Designing a nanobody against a heavy-metal-associated domain

The target is a heavy-metal-associated domain-containing protein from a Spirochaetaceae bacterium.

Target sequence: MEKTLLDMQGGTCTSCSIAIEHFAKRLKGISFVEVDRGKSRIYLEHDGDQANVDKVIEMVQRIGYDAWPAKQAEADQAAPASD

Starting nanobody, numbered sequentially rather than by an antibody scheme: QVQLQESGGGLVQAGGSLRLSCAASGTTFPADYEGWYRQAPGKQREWVAGIFMGVIPIYADFVKGRFTISRDNAKNTVFLQMNSLKPEDTAVYYCNRYDLDDDDDENPWGKGTQVTVSS

Computed backbone of the complex, before any changes:
Amino acid sequence: MEKTLLDMQGGTCTSCSIAIEHFAKRLKGISFVEVDRGKSRIYLEHDGDQANVDKVIEMVQRIGYDAWPAKQAEADQAAPASD
Amino acid sequence: QVQLQESGGGLVQAGGSLRLSCAASGTTFPADYEGWYRQAPGKQREWVAGIFMGVIPIYADFVKGRFTISRDNAKNTVFLQMNSLKPEDTAVYYCNRYDLDDDDDENPWGKGTQVTVSS
């Protein structure tokens, strides 16, 4: 299981966050997704297939926003508390 | 191959309404994401509205409240209802789609449909 954190520009609305999370959850290789609007970040847990991460980035770009990878050390620290 | 055809544009006075259609051929399935974009002369193409899985609409800030995106699954067609049109809405409007299974990131932009709003 791999962890990826994306920095994001845009995506401040609740509907946008819900849409991004809903889209990413449909990717079979993504097991967890969380959009943090306050920090403008997208947190992903996945099977290591970069194509799925790239699809999330592309989808964010298609709705007029942008996203790009943060450092791996930040992704490991960004893992959400267990809920 | 999936092809998209935009229609429903025209000339309208400010304050008027138009309904744009985006018909998909070459598939019977809705896309995971379908979106409307516009490009005015001398400007970059900009995102207008989108709909996720046919059910979750999102809108750019500048069109919120005036436009409504929707989908007719039986016709495999996405609509953009445009109300309270302003001269700055004048542009060629394009639709596009994005599927999880489609590795082809090159759907050529079609001709679009011209919307002209006179003052």

Every structure and binding outcome here is a computed prediction, not a measurement.

1. Is predicted binding lower or higher with valine in place of the binder's Ile58 and tyrosine in place of Leu100? Neither; it is essentially the same. In CDR2, the shorter valine still touches the target's Ser15 and Cys16 but no longer reaches Ile63. In CDR3, tyrosine packs against the target's Phe23, Arg26 and Leu27 and keeps a backbone hydrogen bond to Lys55, just as leucine does. The starting design remains the running best.

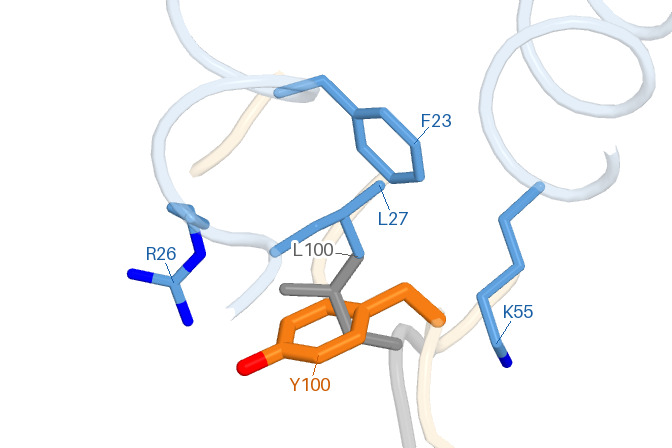
Tyrosine (new side chain, orange) in place of Leu100 (old side chain, gray), with the target's Phe23, Arg26, Leu27 and Lys55 in blue. In every panel, a dashed line is a polar contact in that particular model; the discussion ignores those that don't recur across predictions.

2. Does putting tyrosine in place of the binder's Phe52, with histidines in place of Asn96 and Leu100, favour or disfavour binding? It favours binding in the prediction. Tyr52, in CDR2, gives up the target's Ile63 but adds hydrogen bonds to His22 and the backbone of Phe23, which phenylalanine, lacking a hydroxyl, cannot make. In CDR3, His96 preserves the hydrogen bond to the target's Arg62, while His100 stays against Phe23 and Leu27 but leaves Arg26. The new bonds may help, though no substitution is tested alone. All three enter the running best.

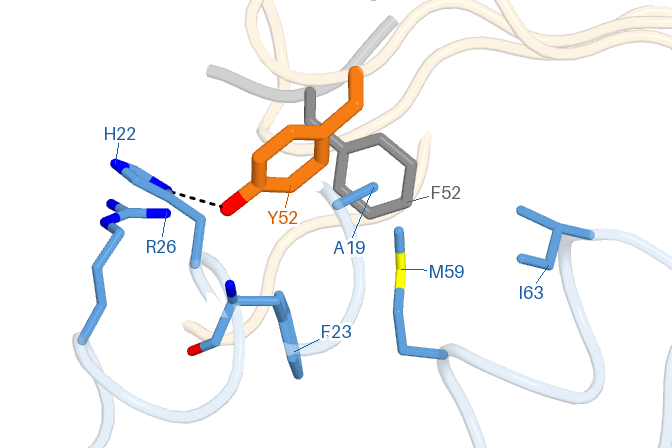
Tyrosine in place of Phe52, near the target's Ala19, His22, Phe23, Met59 and Ile63.

3. True or false: threonines in place of the binder's Tyr52 and Ile58 would boost affinity? False; predicted affinity goes down. Thr52 retains the target's Ala19 and Met59 but loses all contact with His22 and Phe23, hydrogen bonds included. Thr58 touches the target's Cys16 as isoleucine does. A small side chain probably cannot fill the space an aromatic ring occupies at 52, and neither substitution is kept.

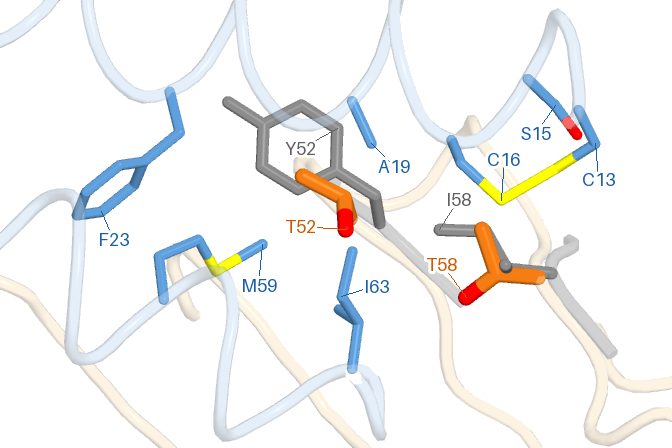
Threonines in place of Tyr52 and Ile58, with the target's Cys16, Ala19, Phe23 and Met59.

4. Is modelled binding lower or higher with leucine in place of the binder's Ile56 and aspartate in place of its Tyr59, both in CDR2? Lower. Leucine keeps the target's Ser15 and adds Ile18 and Ala19, while binder position 59 makes no lasting contact before or after. The contacts do not explain the decline, and the pair is dropped.

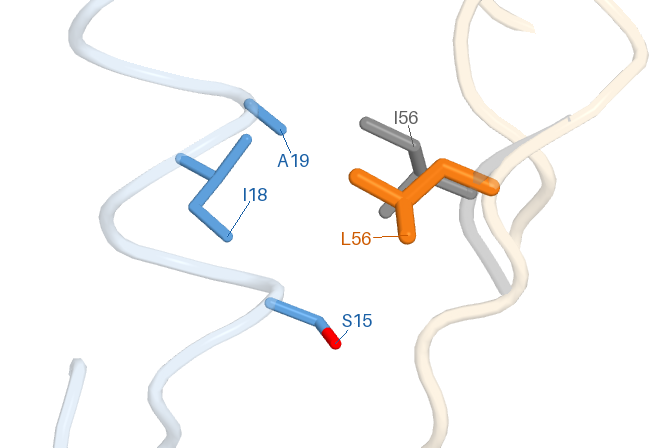
Leucine in place of Ile56, beside the target's Ser15, Ile18 and Ala19.

5. Do leucines in place of the binder's Tyr33 and His96 favour or disfavour binding? They do neither, by prediction. In CDR1, Leu33 holds the target's Arg62 and Ile63 but loses Met59, and the nonpolar Leu96 cannot hydrogen-bond to Arg62. Meanwhile, the binder's Tyr52 gains a hydrogen bond to the target's Arg26, and Asp32 picks up the target's Phe23. Gains may offset losses, and the bond from 96 appears dispensable here. The running best is unchanged.

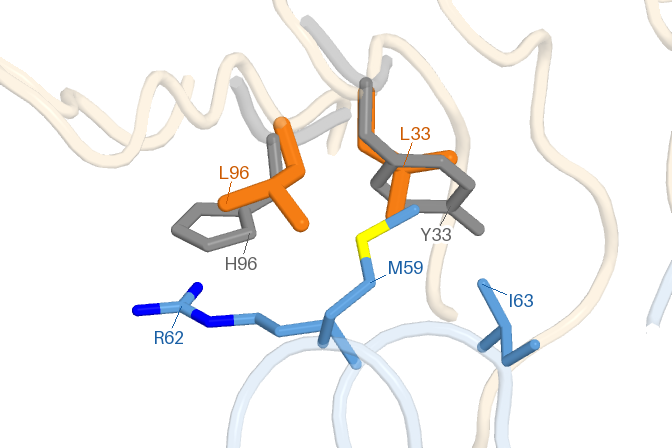
Leucines in place of Tyr33 and His96, with the target's Met59, Arg62 and Ile63.

6. True or false: isoleucine in place of the binder's Tyr33 and glutamine in place of Asn107 would raise affinity? True; predicted affinity goes up. Ile33 touches only the target's Ile63, giving up Met59 and Arg62. In CDR3, Gln107 just grazes the target's Arg62, where the shorter asparagine has no steady contact. Elsewhere, the binder's Asp32, Tyr52 and Ile58 gain contacts with the target's Phe23, Arg26 and Ile63, respectively. The first two gains also appear in trial 5 without benefit, so the cause is uncertain. Both substitutions join the running best.

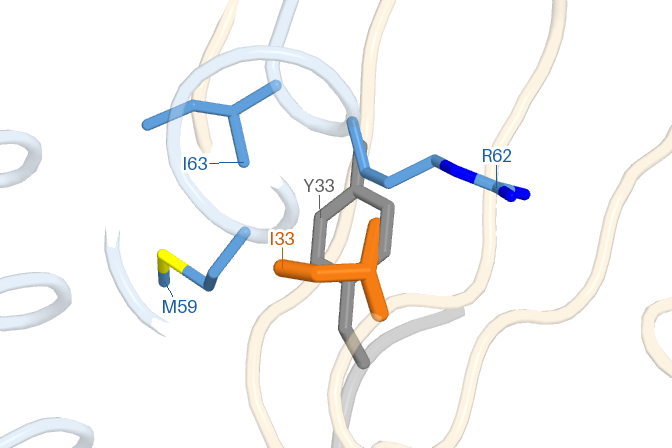
Isoleucine in place of Tyr33, facing the target's Met59, Arg62 and Ile63.

7. Is computed binding lower or higher with tyrosine in place of the binder's Ile33 and valine in place of Ile58? Much lower. Tyr33 regains the target's Met59, while Val58 trades the target's Ile63 for Ser15. The binder's Tyr52 now touches Ile63 and loses its hydrogen bonds to the target's His22 and the backbone of Phe23. Valine is tolerated in trial 1, so the trouble may lie in how these side chains fit together. Neither is kept.

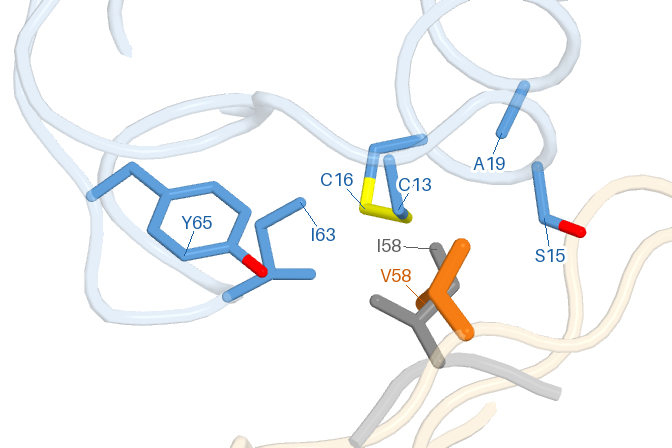
Valine in place of Ile58, near the target's Ser15, Cys16 and Ile63.

8. Do phenylalanines in place of the binder's Tyr52 and Met53 favour or disfavour binding? They strongly disfavour it in the model. Phe52 loses all three hydrogen bonds and its packing against the target's His22 and Phe23, settling on Ala19, Met59 and Ile63. Next to it in CDR2, Phe53 covers the target's His22, Phe23 and Arg26, where methionine touches only Arg26. The binder's Ile33 also loses the target's Ile63. The added ring may displace its neighbours, and the running best stands.

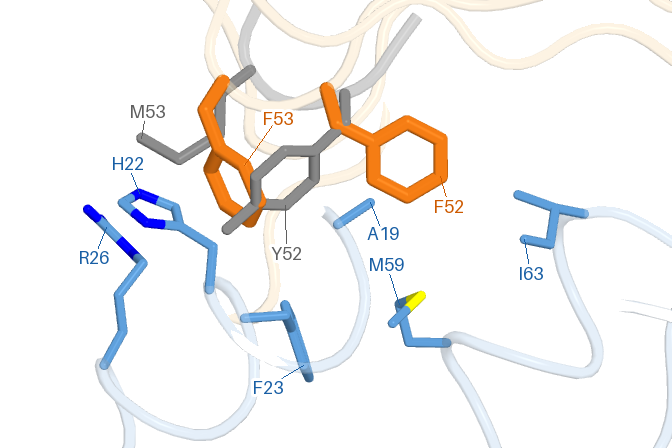
Phenylalanines in place of Tyr52 and Met53, with the target's Ala19, His22, Phe23 and Arg26.

9. True or false: tyrosine in place of the binder's Ile33 and phenylalanine in place of Met53 would strengthen binding? False; predicted affinity falls steeply. In the running best, Ile33 rests on the target's Ile63 and Met53 on its Arg26. With both enlarged to rings, the model cannot place the binder reliably, so there are no new contacts to interpret. The pair is discarded.

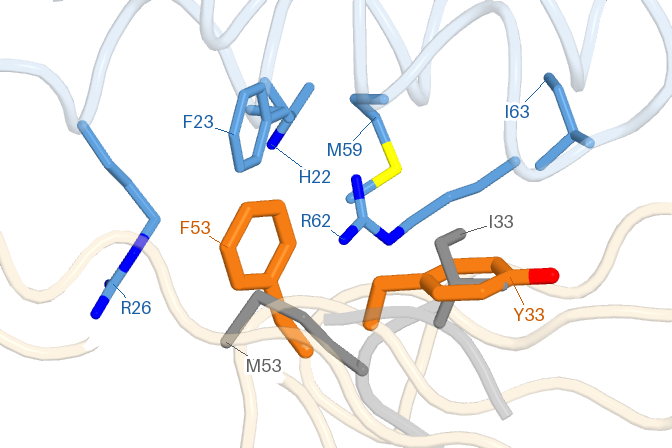
Phenylalanine in place of Met53 and tyrosine in place of Ile33, with the target's His22, Arg26, Met59 and Ile63.

10. Is predicted binding lower or higher with phenylalanine in place of the binder's Met53 and valine in place of Ile58? Far lower. These positions previously meet the target's Arg26 and its Cys16 and Ile63, respectively, but the variant has no dependable docked structure. Phe53 is shared with trials 8 and 9, suggesting that a rigid ring suits this spot less well than flexible methionine. Neither substitution is carried forward.

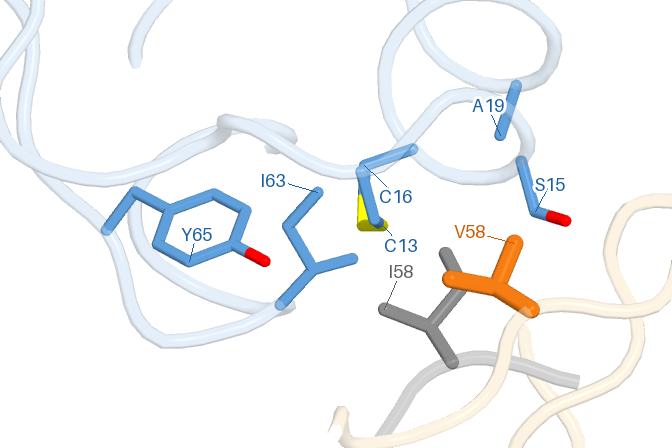
Valine in place of Ile58, shown with the target's Ser15, Cys16 and Ile63.

11. Does combining tyrosine in place of the binder's Ile33, phenylalanine in place of Met53 and valine in place of Ile58 favour or disfavour binding? It heavily disfavours predicted binding. Tyr33 adds the target's Met59, Phe53 adds His22 and Phe23, and Val58 exchanges Ile63 for Ser15. As in trial 7, the binder's Tyr52 loses its bonds to the target's His22 and the backbone of Phe23. Wider packing apparently does not compensate for that rearrangement, and all three are dropped.

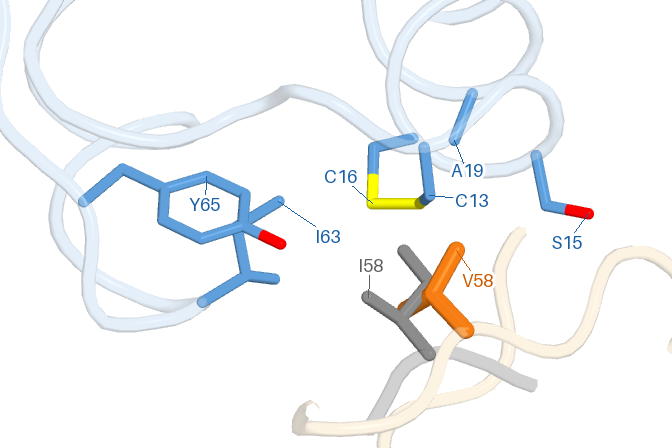
Valine in place of Ile58, with the target's Cys16, Ala19, Ile63 and Tyr65.

12. True or false: phenylalanine in place of the binder's Tyr52 and leucine in place of Ile58 would improve affinity? False; modelled affinity drops sharply. Phe52 still packs against the target's Ala19, His22, Phe23 and Met59 but forms no hydrogen bonds. Leu58 adds the target's Ser15 and Ala19 to Cys16 and Ile63, while the binder's Tyr98 loses the target's Met59. Either the missing hydroxyl in this setting or leucine's different branching could be responsible. The running best holds.

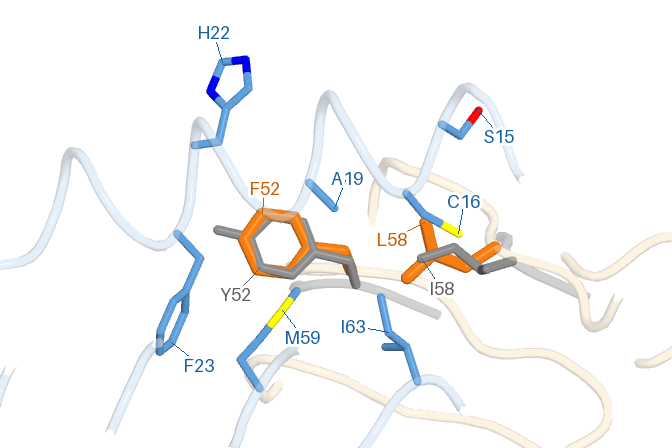
Phenylalanine in place of Tyr52 and leucine in place of Ile58, with the target's Cys16, Ala19, Phe23 and Ile63.

13. Is computed binding lower or higher with tyrosine in place of the binder's Met53, leucine in place of Tyr98 and asparagine in place of Gln107? Much lower, and the binder's placement becomes uncertain. The substitutions put another ring at 53, shorten the residue grazing the target's Arg62, and remove the CDR3 ring that lies across the target's Glu58, Met59 and Arg62. Their effects cannot be separated, and none is kept.

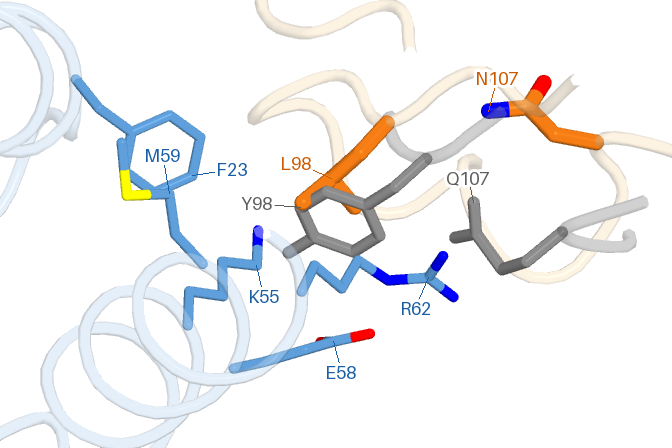
Leucine in place of Tyr98 and asparagine in place of Gln107, with the target's Glu58, Met59 and Arg62.

14. Do histidine in place of the binder's Ile56 and asparagine in place of Ile58 favour or disfavour binding? They greatly disfavour it in the prediction, which yields no trustworthy complex. The two isoleucines cover the target's Ser15, Cys16 and Ile63. Polar replacements are probably costly to bury against this largely nonpolar patch, so both isoleucines stay.

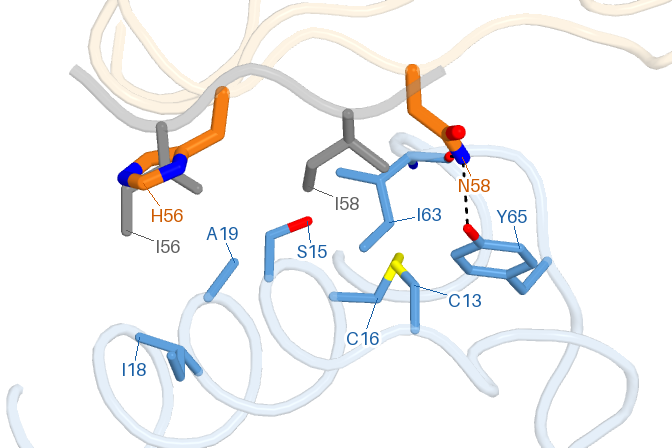
Asparagine in place of Ile58 and histidine in place of Ile56, near the target's Ser15, Cys16 and Ile63.

15. True or false: serine in place of the binder's Asp32 and asparagine in place of Tyr98 would boost affinity? False; predicted affinity falls a long way, with no reliable binding position. Asp32, in CDR1, forms a salt bridge with the target's Arg26 that neutral serine cannot reproduce. Asparagine also offers much less surface than tyrosine to the target's Met59 and Arg62. Either loss could matter, and the pair is set aside.

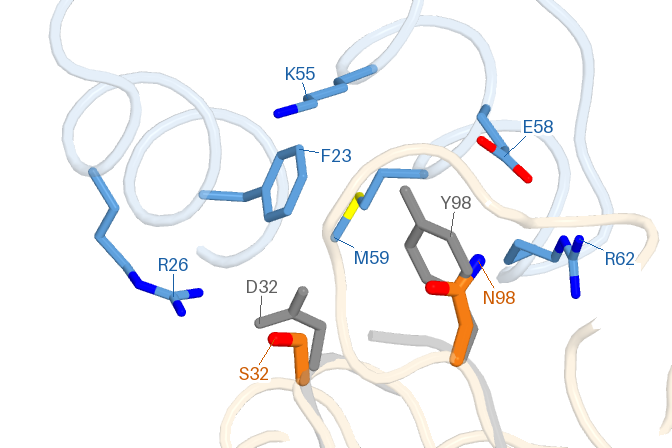
Asparagine in place of Tyr98 and serine in place of Asp32, laid onto the earlier design's pose beside the target's Arg26, Met59 and Arg62.

16. Is modelled binding lower or higher with alanine in place of the binder's Asp32, asparagine in place of His96 and phenylalanine in place of Tyr98? Far lower, and no well-defined complex emerges. Phenylalanine preserves the ring at 98, and asparagine at 96 bonds to the target's Arg62 in the starting design. That points to the lost charge at 32, as in trial 15, although the hydroxyl of Tyr98 could also count. The running best is retained.

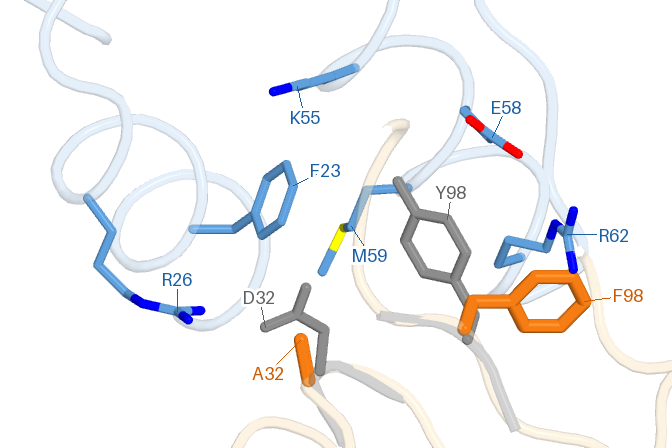
Phenylalanine in place of Tyr98 and alanine in place of Asp32, laid onto the earlier design's pose with the target's Arg26, Glu58 and Arg62.

17. Does tyrosine in place of the binder's Ile33, with phenylalanine in place of Tyr52, favour or disfavour binding? It strongly favours predicted binding. Tyr33 spans the target's Met59, Arg62 and Ile63 rather than Ile63 alone. Phe52 gives up its hydrogen bonds and the target's His22 but packs against Ala19, Phe23, Met59 and Ile63, while the binder's Met53 picks up His22. Each substitution fares badly with other partners, so these two rings may fit the nonpolar surface particularly well together when Met53 and Ile58 are intact. Both enter the running best.

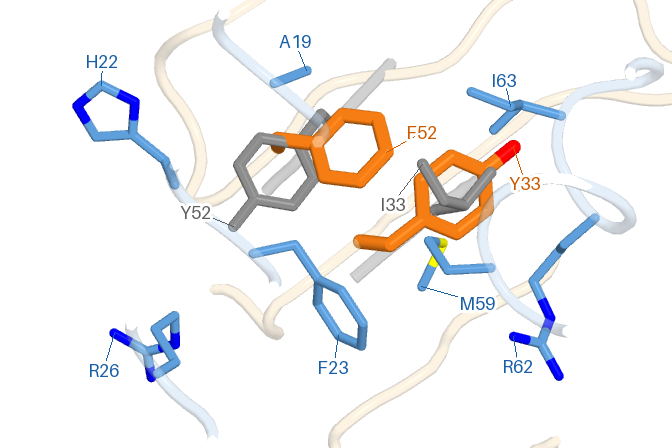
Phenylalanine in place of Tyr52 and tyrosine in place of Ile33, with the target's Ala19, Phe23, Met59, Arg62 and Ile63.

The best design overall comes from trial 17 and is predicted to bind far better than the start, with a confidently modelled interface. Since positions 33 and 52 have returned to their original residues, it differs only by His96, His100 and Gln107, whose separate contributions are unknown.

Final sequence: QVQLQESGGGLVQAGGSLRLSCAASGTTFPADYEGWYRQAPGKQREWVAGIFMGVIPIYADFVKGRFTISRDNAKNTVFLQMNSLKPEDTAVYYCHRYDHDDDDDEQPWGKGTQVTVSS

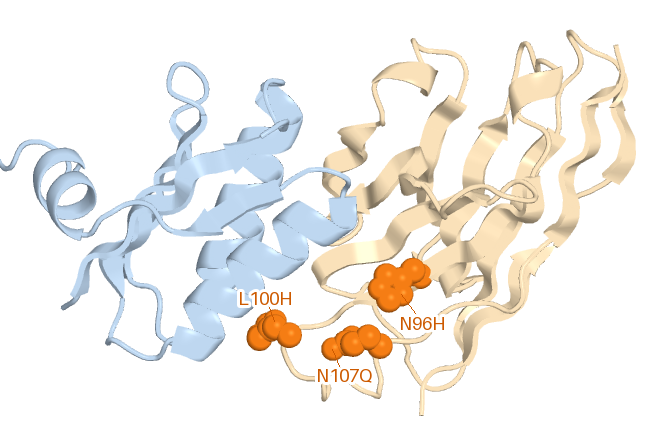
The whole final complex, with the target pale blue, the binder pale orange and side chains that differ from the start as orange spheres.

What does this target want from a binder? The predictions favour aromatic packing on its helical residues Ala19, Phe23, Met59, Arg62 and Ile63, supplied by the binder's Tyr33, Phe52 and Tyr98. Beside these rings, they favour flexible Met53 against the target's His22 and Arg26, and isoleucines at binder positions 56 and 58 over the target's Ser15, Cys16, Ile18 and Ala19.

The target's two arginines take polar partners. Arg26 forms a salt bridge with the binder's Asp32, and its backbone hydrogen-bonds to the binder's His100. The target's Arg62 bonds to the binder's His96 and, through its backbone, to framework Tyr37, while the binder's framework Trp47 packs against the target's Ile63 and Tyr65.

The predictions argue against a small residue at binder position 52, a ring at 53, polar residues at 56 and 58, and replacing Asp32 or Tyr98, though each was tried only alongside other substitutions. Positions 33 and 52 are best chosen together, and extra contacts alone do not ensure better predicted binding.